The target is a bacterial transcriptional regulator of the Lrp/AsnC family: MTDWATLMRKSIDEFDLKILSALQRLGRTTMSRLADTVGLSSSPCHARVQRLTKDGVLGAFRPEVNLDKLTYSLTVIVPLELKRHEARDFRAFEKILRITPEIVECYAVGGGFDYILKVVTKDVGSFQNLMDNLLENEVGIARYYSYIVTKPIKKFTGFPLEELFSSRDEEQDESA

The starting design is a 64-residue minibinder: SFLEAYIEHAKFQIQYSKDMIKELKEEEARNGPTATIKYQIKFWEDALKFMKRQLKLSEEELAQ

Predicted starting complex, target first:
């Protein structure tokens, strides 16, 4: 197994982290503004952004859509268990999941459930129809439960890059 | 058990939906009906019906 994530962490320096953090906050911005924000001139900043993009660390630009300003919607957290647990069963479910737009997030877990889904639909009727269709298509769902989100408390606004790359010496001395 | 915890969630969501409906109906009485308030009441009435069904199914599963 390639440990590319560890190697990339070692190759990311303080300015790369500042660029990534700033882009998460600013979104669309000019190279000049970004450079000023992180304490670089435009040329070195541009070179770093190009490298981070080429390396796949910096992904696609995705505008934030504030759905609650457009319409009412239902968000449901769905723990889910498959009937069978062979590799082909997981692949079959995941194939359907990837083409189902209402399923906006899915995480493989363990310990009683196989997956936890985040599902966004227009209303409860739409949610129930979606889940009934999944059950009827024999994708191998044994059971699921529905946790209707009453209020979103914290939106995703970016990864905590500074915390993730902080020195371990700041927390506690691990050695004598 | 997980099923017992889910039953408690279903009961919570039933009460939450009832409270939302009550608040919206009180707002409607004070400020008059609007399409938005009527849509929100319907939204929570449907959520209430859904969660009552989930509770019933889960209690039946627990009793097996």
């Amino acid at each position: 197994m390639t440990d590319w994530a560890t190697l990339m962490r070692k190759s990311i320096d303080e300015f790369d982290l500042k660029i990534l953090s700033a882009l998460q906050r600013l979104g669309r911005t000019t190279m000049s503004r970004l450079a000023d924000t992180v304490g670089l001139s435009s040329s070195p900043c541009h070179a770093r952004v190009q490298r981070l993009t080429k390396d796949g660390v910096l992904g696609a630009f995705r505008p934030e859509v504030n759905l609650d300003k457009l319409t009412y919607s239902l968000t449901v957290i769905v723990p889910l268990e498959l009937k069978r647990h062979e590799a082909r069963d997981f692949r079959a479910f995941e194939k359907i999941l990837r083409i189902t737009p209402e399923i906006v997030e899915c995480y493989a877990v363990g310990g009683g459930f196989d997956y936890i889904l985040k599902v966004v639909t227009k209303d409860v009727g739409s949610f129930q129809n979606l889940m009934d269709n999944l059950l009827e298509n024999e994708v191998g769902i044994a059971r699921y439960y529905s946790y209707i989100v009453t209020k979103p408390i914290k939106k995703f606004t970016g990864f905590p890059l500074e915390e993730l790359f902080s020195s371990r010496d700041e927390e506690q001395d691990e050695s004598a | 058990s997980f099923l017992e915890a889910y039953i408690e969630h279903a009961k919570f969501q039933i009460q939450y939906s009832k409270d939302m409906i009550k608040e919206l109906k009180e707002e409607e009485a004070r400020n008059g009906p609007t399409a938005t308030i009527k849509y929100q009441i319907k939204f929570w009435e449907d959520a209430l019906k859904f969660m009552k069904r989930q509770l019933k199914l889960s209690e039946e599963e627990l009793a097996q």

The site centres on the target's Tyr145, Ser146, Tyr147 and Ile148, beside a helix bearing Val124, Phe127 and Gln128. The binder's first helix reaches from target Phe113 to Thr150, while its second runs from target Tyr72 to a salt bridge between binder Glu61 and target Arg143. All structures and outcomes here come from computation, with nothing measured in an assay.

## Variant 1: position 50

We begin with the binder's phenylalanine 50 to glutamate. In the second helix, Phe50 rests against target Val124, Phe127, Gln128, Ser146 and Ile148.

Carrying this replacement, the binder is predicted to be weaker than the starting design. No reliable bound arrangement emerges, probably because a charge is costly to bury in this largely nonpolar patch.

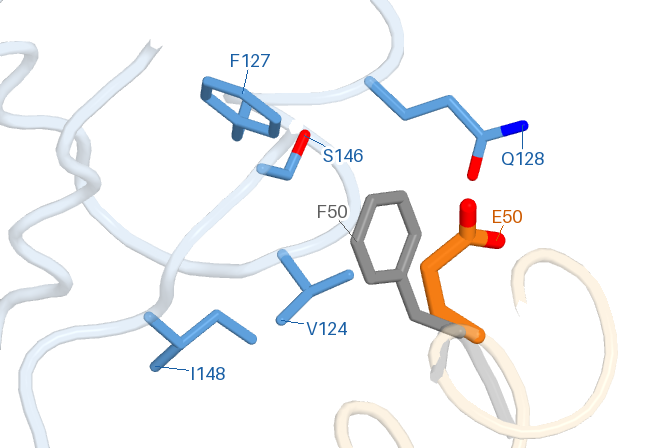
Phenylalanine 50 (gray) to glutamate (orange), overlaid on the earlier pose, with target Val124, Phe127, Gln128, Ser146 and Ile148 in blue. Only one of the repeated predictions is pictured each time, with dashes for its possible hydrogen bonds; only those that persist from model to model count as bonds in the text.

## Variant 2: positions 3, 9 and 16

The first helix takes leucine 3 to phenylalanine, histidine 9 to arginine and tyrosine 16 to tryptophan. Leu3 grazes target Tyr145, while His9 and Tyr16 lie against target Tyr147 and Thr150, respectively.

Predicted affinity falls relative to the starting design, and the binder's placement becomes uncertain. The larger side chains may crowd the interface, though none can be blamed individually.

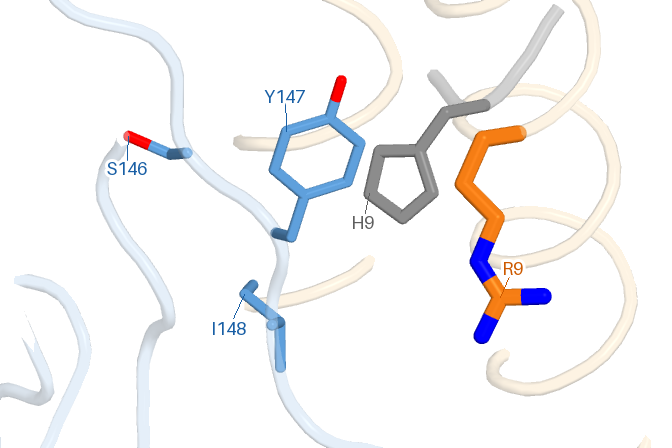
Histidine 9 to arginine, beside target Ser146, Tyr147 and Ile148.

## Variant 3: position 38

Lysine 38 to glutamate reverses a charge in the second helix, at a position with no lasting target contact.

One would expect this variant to bind about as tightly as the starting design. Glu38 also stays clear of the target, which likely explains the indifference. Level variants, like weaker ones, are not carried forward.

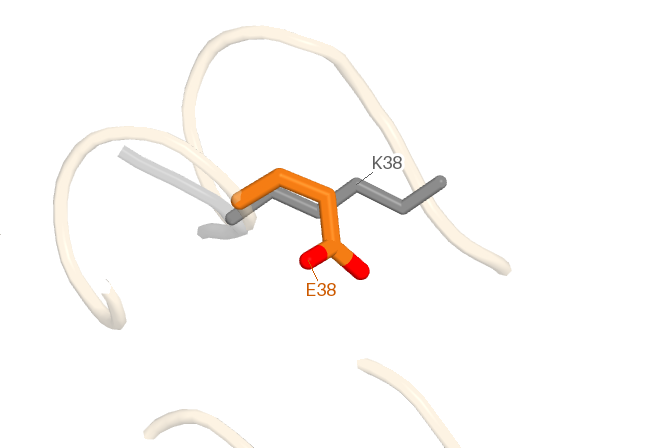
Lysine 38 to glutamate, with no target residue near enough to show.

## Variant 4: positions 9, 12 and 43

This variant combines histidine 9 to leucine, phenylalanine 12 to alanine and phenylalanine 43 to arginine. His9 meets target Tyr147, Phe12 brushes target Thr150, and Phe43 covers target Ser73, Leu74 and Asp123.

With these in place, the binder is predicted to underperform the starting design. The complex is poorly defined. Losing two aromatic rings may cost more than arginine could recover near the target's acidic Asp123.

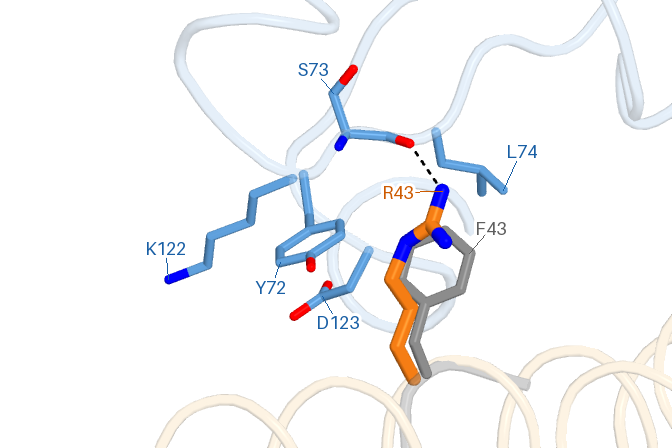
Phenylalanine 43 to arginine, near target Ser73, Leu74 and Asp123.

## Variant 5: positions 2, 6 and 50

The replacements are phenylalanine 2 to tyrosine, tyrosine 6 to glutamate and phenylalanine 50 to aspartate. Phe2 touches target Phe113, Tyr145 and Tyr147; Tyr6 lies along target residues 145 to 147; Phe50 occupies the patch around target Val124.

Carrying all three, the binder is expected to be weaker than the starting design. It finds no dependable placement, plausibly because two interface rings give way to carboxylates that prefer water.

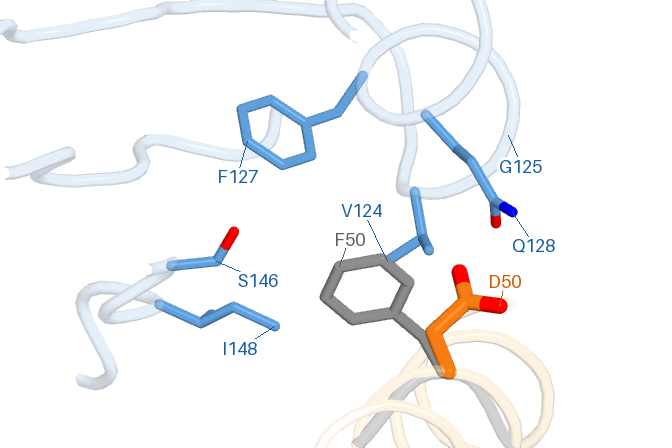
Phenylalanine 50 to aspartate, overlaid on the earlier pose, among target Val124, Phe127, Gln128 and Ile148.

## Variant 6: positions 2, 9 and 39

Consider phenylalanine 2 to methionine, histidine 9 to asparagine and tyrosine 39 to glutamate. Each original residue meets target rings: Phe2 the cluster of Phe113, Tyr145 and Tyr147, His9 just Tyr147, and Tyr39 the loop residue Tyr72.

Computed affinity stays about level with the starting design. Met2 retains only target Phe113, Asn9 keeps target Tyr147, and Glu39 disengages. Binder Gln13 gains a hydrogen bond to the target's Ile148 backbone. Either this compensates, or the lost contacts contribute little.

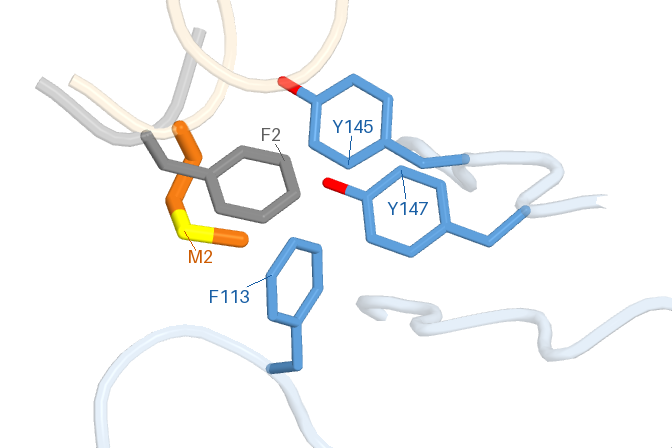
Phenylalanine 2 to methionine, beside target Phe113, Tyr145 and Tyr147.

## Variant 7: positions 2, 16 and 50

Here we have phenylalanine 2 to valine, tyrosine 16 to serine and phenylalanine 50 to valine. The original rings contact the target's aromatic cluster, Thr150 and the Val124 patch, respectively.

One would expect weaker binding than with the starting design. The new contacts cannot be assigned. Valine is nonpolar but may be too short to stand in for Phe50, although the other replacements could also contribute.

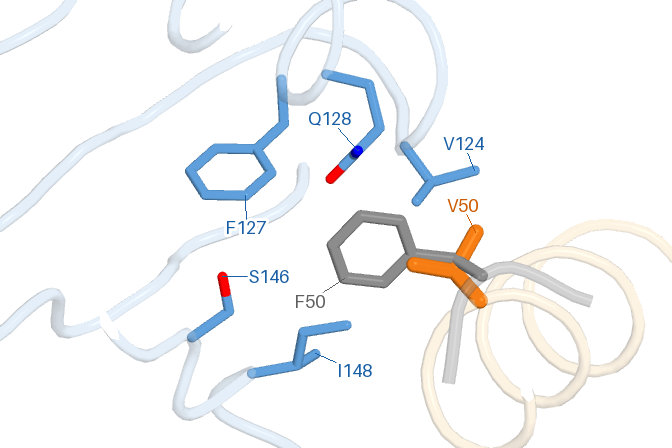
Phenylalanine 50 to valine, facing target Val124, Phe127 and Ile148.

## Variant 8: position 9

Histidine 9 to asparagine now appears alone, where the first helix leans on target Tyr147.

With Asn9 in place, the binder roughly matches the starting design in predicted affinity. The contact persists, and binder Gln13 again bonds to the target's Ile148 backbone. A compact polar side chain seems an adequate substitute here.

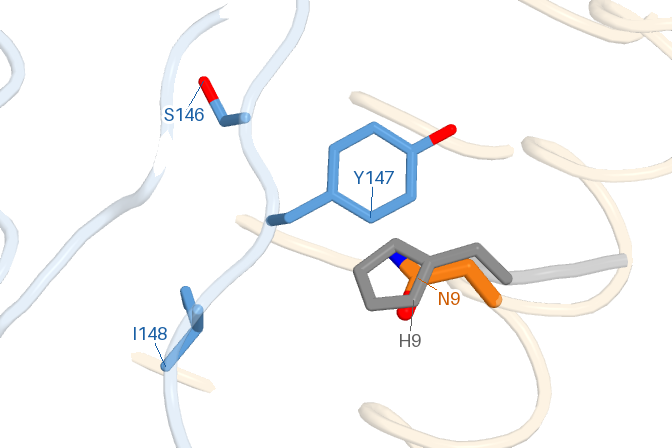
Histidine 9 to asparagine, beside target Ser146, Tyr147 and Ile148.

## Variant 9: positions 2, 16 and 50

This set is phenylalanine 2 to tyrosine, tyrosine 16 to isoleucine and phenylalanine 50 to serine. The target partners are again the aromatic cluster, Thr150 and the Val124 patch.

Carrying these, the binder is predicted to be weaker than the starting design, and its position is unresolved. Every variant lacking Phe50 has fared worse, which points toward small, polar Ser50 without isolating it.

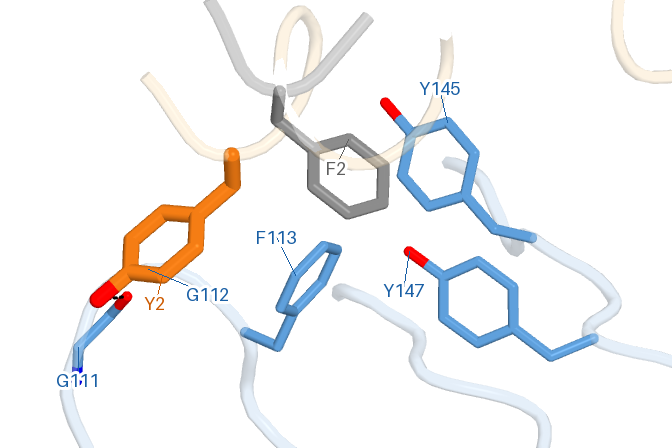
Phenylalanine 2 to tyrosine, near target Phe113, Tyr145 and Tyr147.

## Variant 10: position 40

Glutamine 40 to methionine alters a second-helix residue lying against target Tyr72.

Modelled affinity stays about level with the starting design. Met40 touches the same ring, suggesting that this contact does not depend on the glutamine's amide.

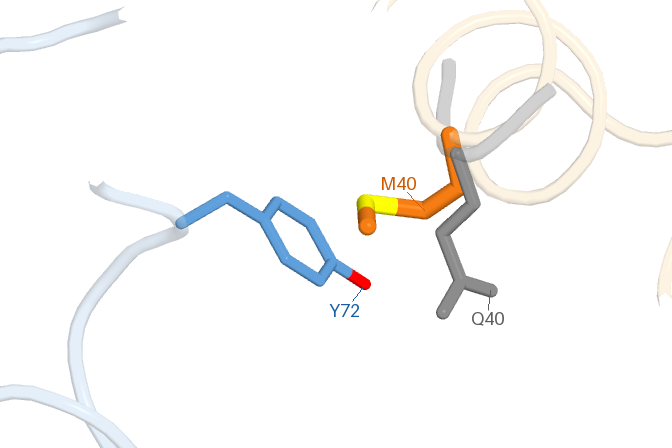
Glutamine 40 to methionine, next to target Tyr72.

## Variant 11: positions 13 and 39

Glutamine 13 to arginine accompanies tyrosine 39 to serine. Gln13, in the first helix, contacts target Ile148, and Tyr39, in the second, contacts target Tyr72.

One would expect this variant to bind more weakly than the starting design. No convincing complex forms. Since variant 6 tolerates losing Tyr39, the likelier cause is a long, charged arginine beside the target's nonpolar Ile148.

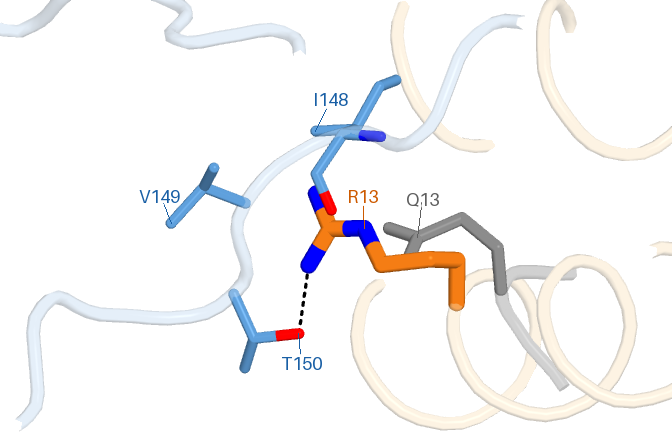
Glutamine 13 to arginine, alongside target Ile148, Val149 and Thr150.

## Variant 12: position 13

Glutamine 13 to asparagine keeps the amide but shortens the side chain that meets target Ile148.

With Asn13 in place, the binder is predicted to roughly match the starting design. The new residue only skims target Ile148 and Thr150, so the glutamine's contact probably adds little.

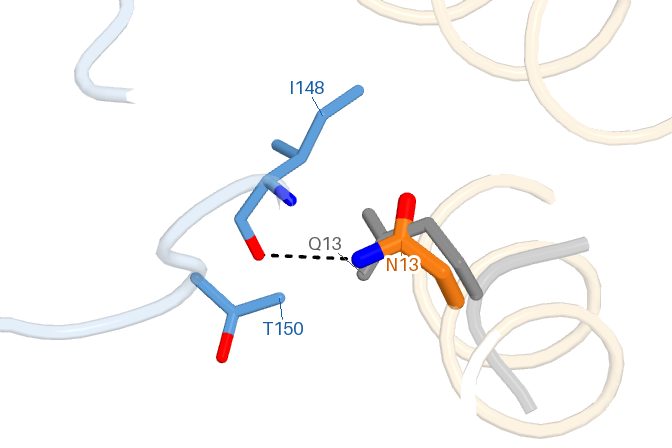
Glutamine 13 to asparagine, near target Ile148 and Thr150.

## Variant 13: position 6

Next is tyrosine 6 to valine. Tyr6 lies along target Tyr145, Ser146 and Tyr147 and hydrogen bonds to the backbone of that serine.

Carrying Val6, the binder is expected to be weaker than the starting design. It has no well-defined bound position. A short, branched side chain presumably cannot span this stretch, and valine also suits helices less well.

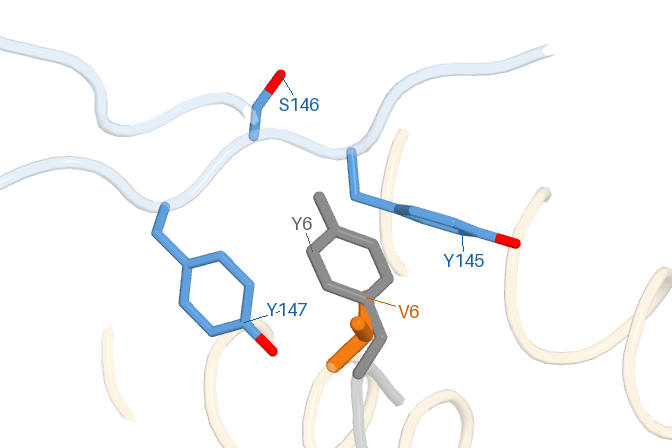
Tyrosine 6 to valine, opposite target Tyr145, Ser146 and Tyr147.

## Variant 14: positions 2 and 13

Phenylalanine 2 to proline accompanies glutamine 13 to methionine. Phe2 contacts target Phe113, Tyr145 and Tyr147, and Gln13 contacts target Ile148.

Predicted affinity rises sharply over the starting design, making this the best design so far. Pro2 keeps target Phe113 and Tyr145, while Met13 engages both Ile148 and Thr150. Binder His9 now touches target Ile148 and hydrogen bonds to its backbone, although binder Tyr6 loses its bond to target Ser146.

Flexible, nonpolar methionine plausibly suits the isoleucine and the threonine's methyl group, and proline is often comfortable at the start of a helix. The credit cannot be divided between them.

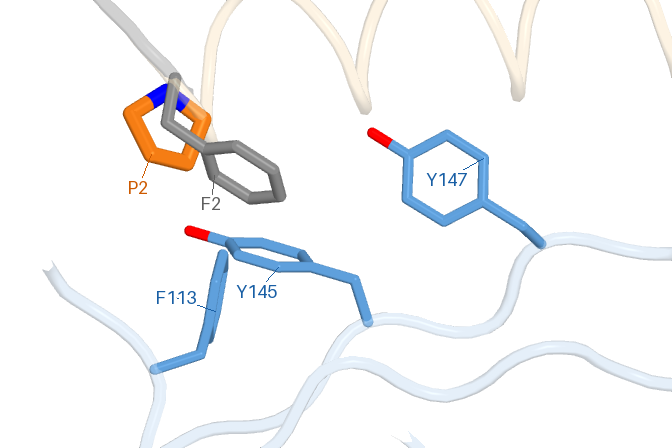
Phenylalanine 2 to proline, beside target Phe113, Tyr145 and Tyr147.

## Variant 15: position 36

On the design bearing Pro2 and Met13, threonine 36 to aspartate changes a second-helix residue that touches target Tyr72.

One would expect this variant to bind about as tightly as the best design so far, and Thr36 stays. Asp36 keeps the contact and adds a hydrogen bond to that tyrosine, perhaps merely replacing bonds to water.

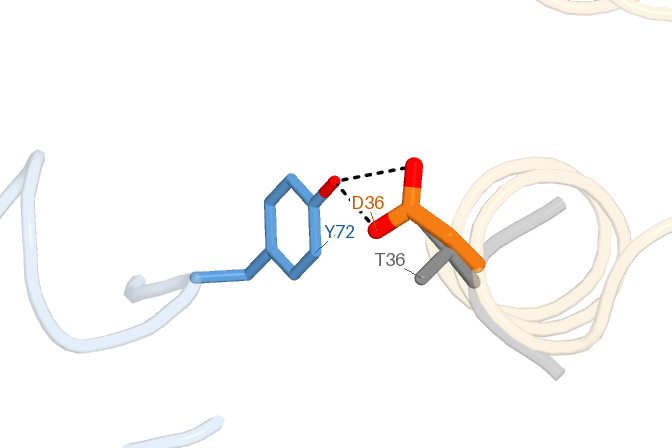
Threonine 36 to aspartate, next to target Tyr72.

## Variant 16: positions 5, 40 and 54

The replacements are alanine 5 to methionine, glutamine 40 to arginine and glutamine 54 to glutamate. Ala5 grazes target Tyr147, Gln40 rests on target Tyr72, and Gln54 has no consistent target partner.

With these in place, the binder is predicted to outperform the best design so far, and all three are kept. Each new residue has the same contacts, or lack of them, as its predecessor, so the contacts do not explain the gain.

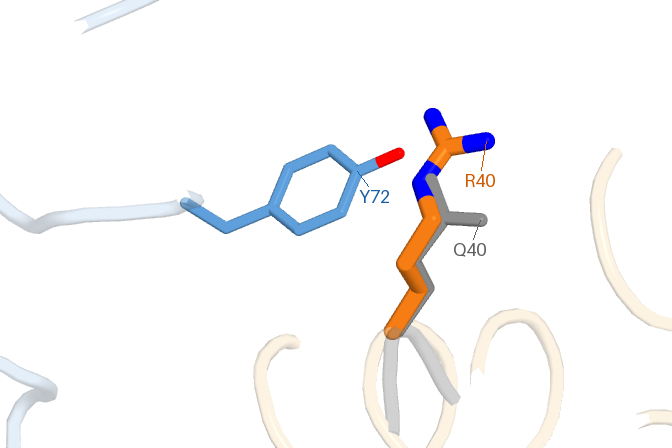
Glutamine 40 to arginine, next to target Tyr72.

## Variant 17: position 47

Alanine 47 to isoleucine sits between Phe43 and Phe50 on the binder's second helix, where the alanine only just reaches target Val124.

Carrying Ile47, the binder is predicted to be stronger than the best design so far, and the replacement is kept. Isoleucine settles against that valine, probably filling nonpolar space that alanine leaves open.

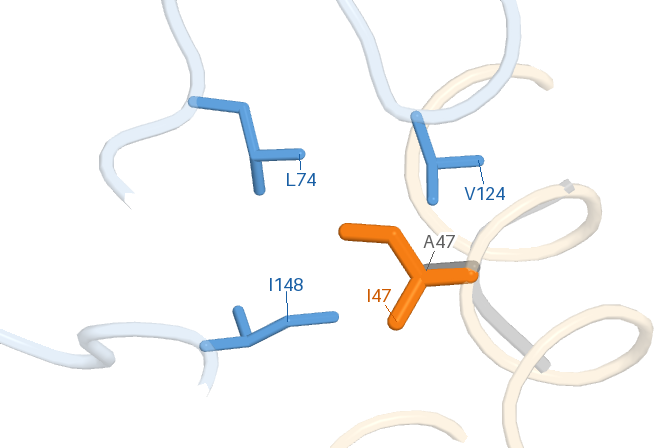
Alanine 47 to isoleucine, among target Leu74, Val124 and Ile148.

## What the target wants

The best design overall is variant 17, which includes the replacements of variants 14 and 16 and is predicted to bind far better than the start: SPLEMYIEHAKFMIQYSKDMIKELKEEEARNGPTATIKYRIKFWEDILKFMKRELKLSEEELAQ

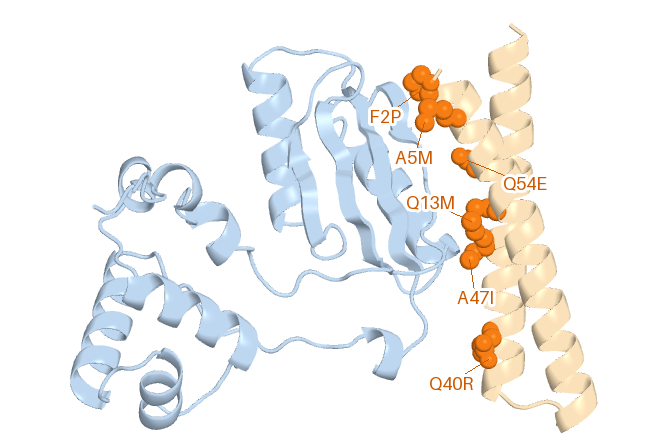
The final complex, with the target pale blue, the binder pale orange and side chains that differ from the start as orange spheres.

The predictions favor nonpolar coverage of the target's Val124 and Ile148. On the binder's second helix, this means an aromatic ring at 50 and a substantial aliphatic side chain at 47, flanked by Phe43 and Met51. On the first helix, they favor tyrosine at 6, along target residues 145 to 147, and the pairing of Pro2 with Met13.

Polar contacts surround this core in the final model. Binder His9 bonds to the target's Ile148 backbone, the backbone of binder Tyr6 to target Tyr147, and binder Arg53 to target Gln128, while binder Glu61 pairs with target Arg143. The edge at target Tyr72 appears more permissive, accepting charged residues at binder positions 36, 39 and 40.

The predictions disfavor a charge at binder position 50 and valine at 6. Less directly, since the evidence comes from combined replacements, they also argue against small residues at 50 and arginine at 9, 13 or 43. An extra hydrogen bond alone brings no clear computed gain, so the favored course is to keep the central rings and fill the nonpolar space beside them.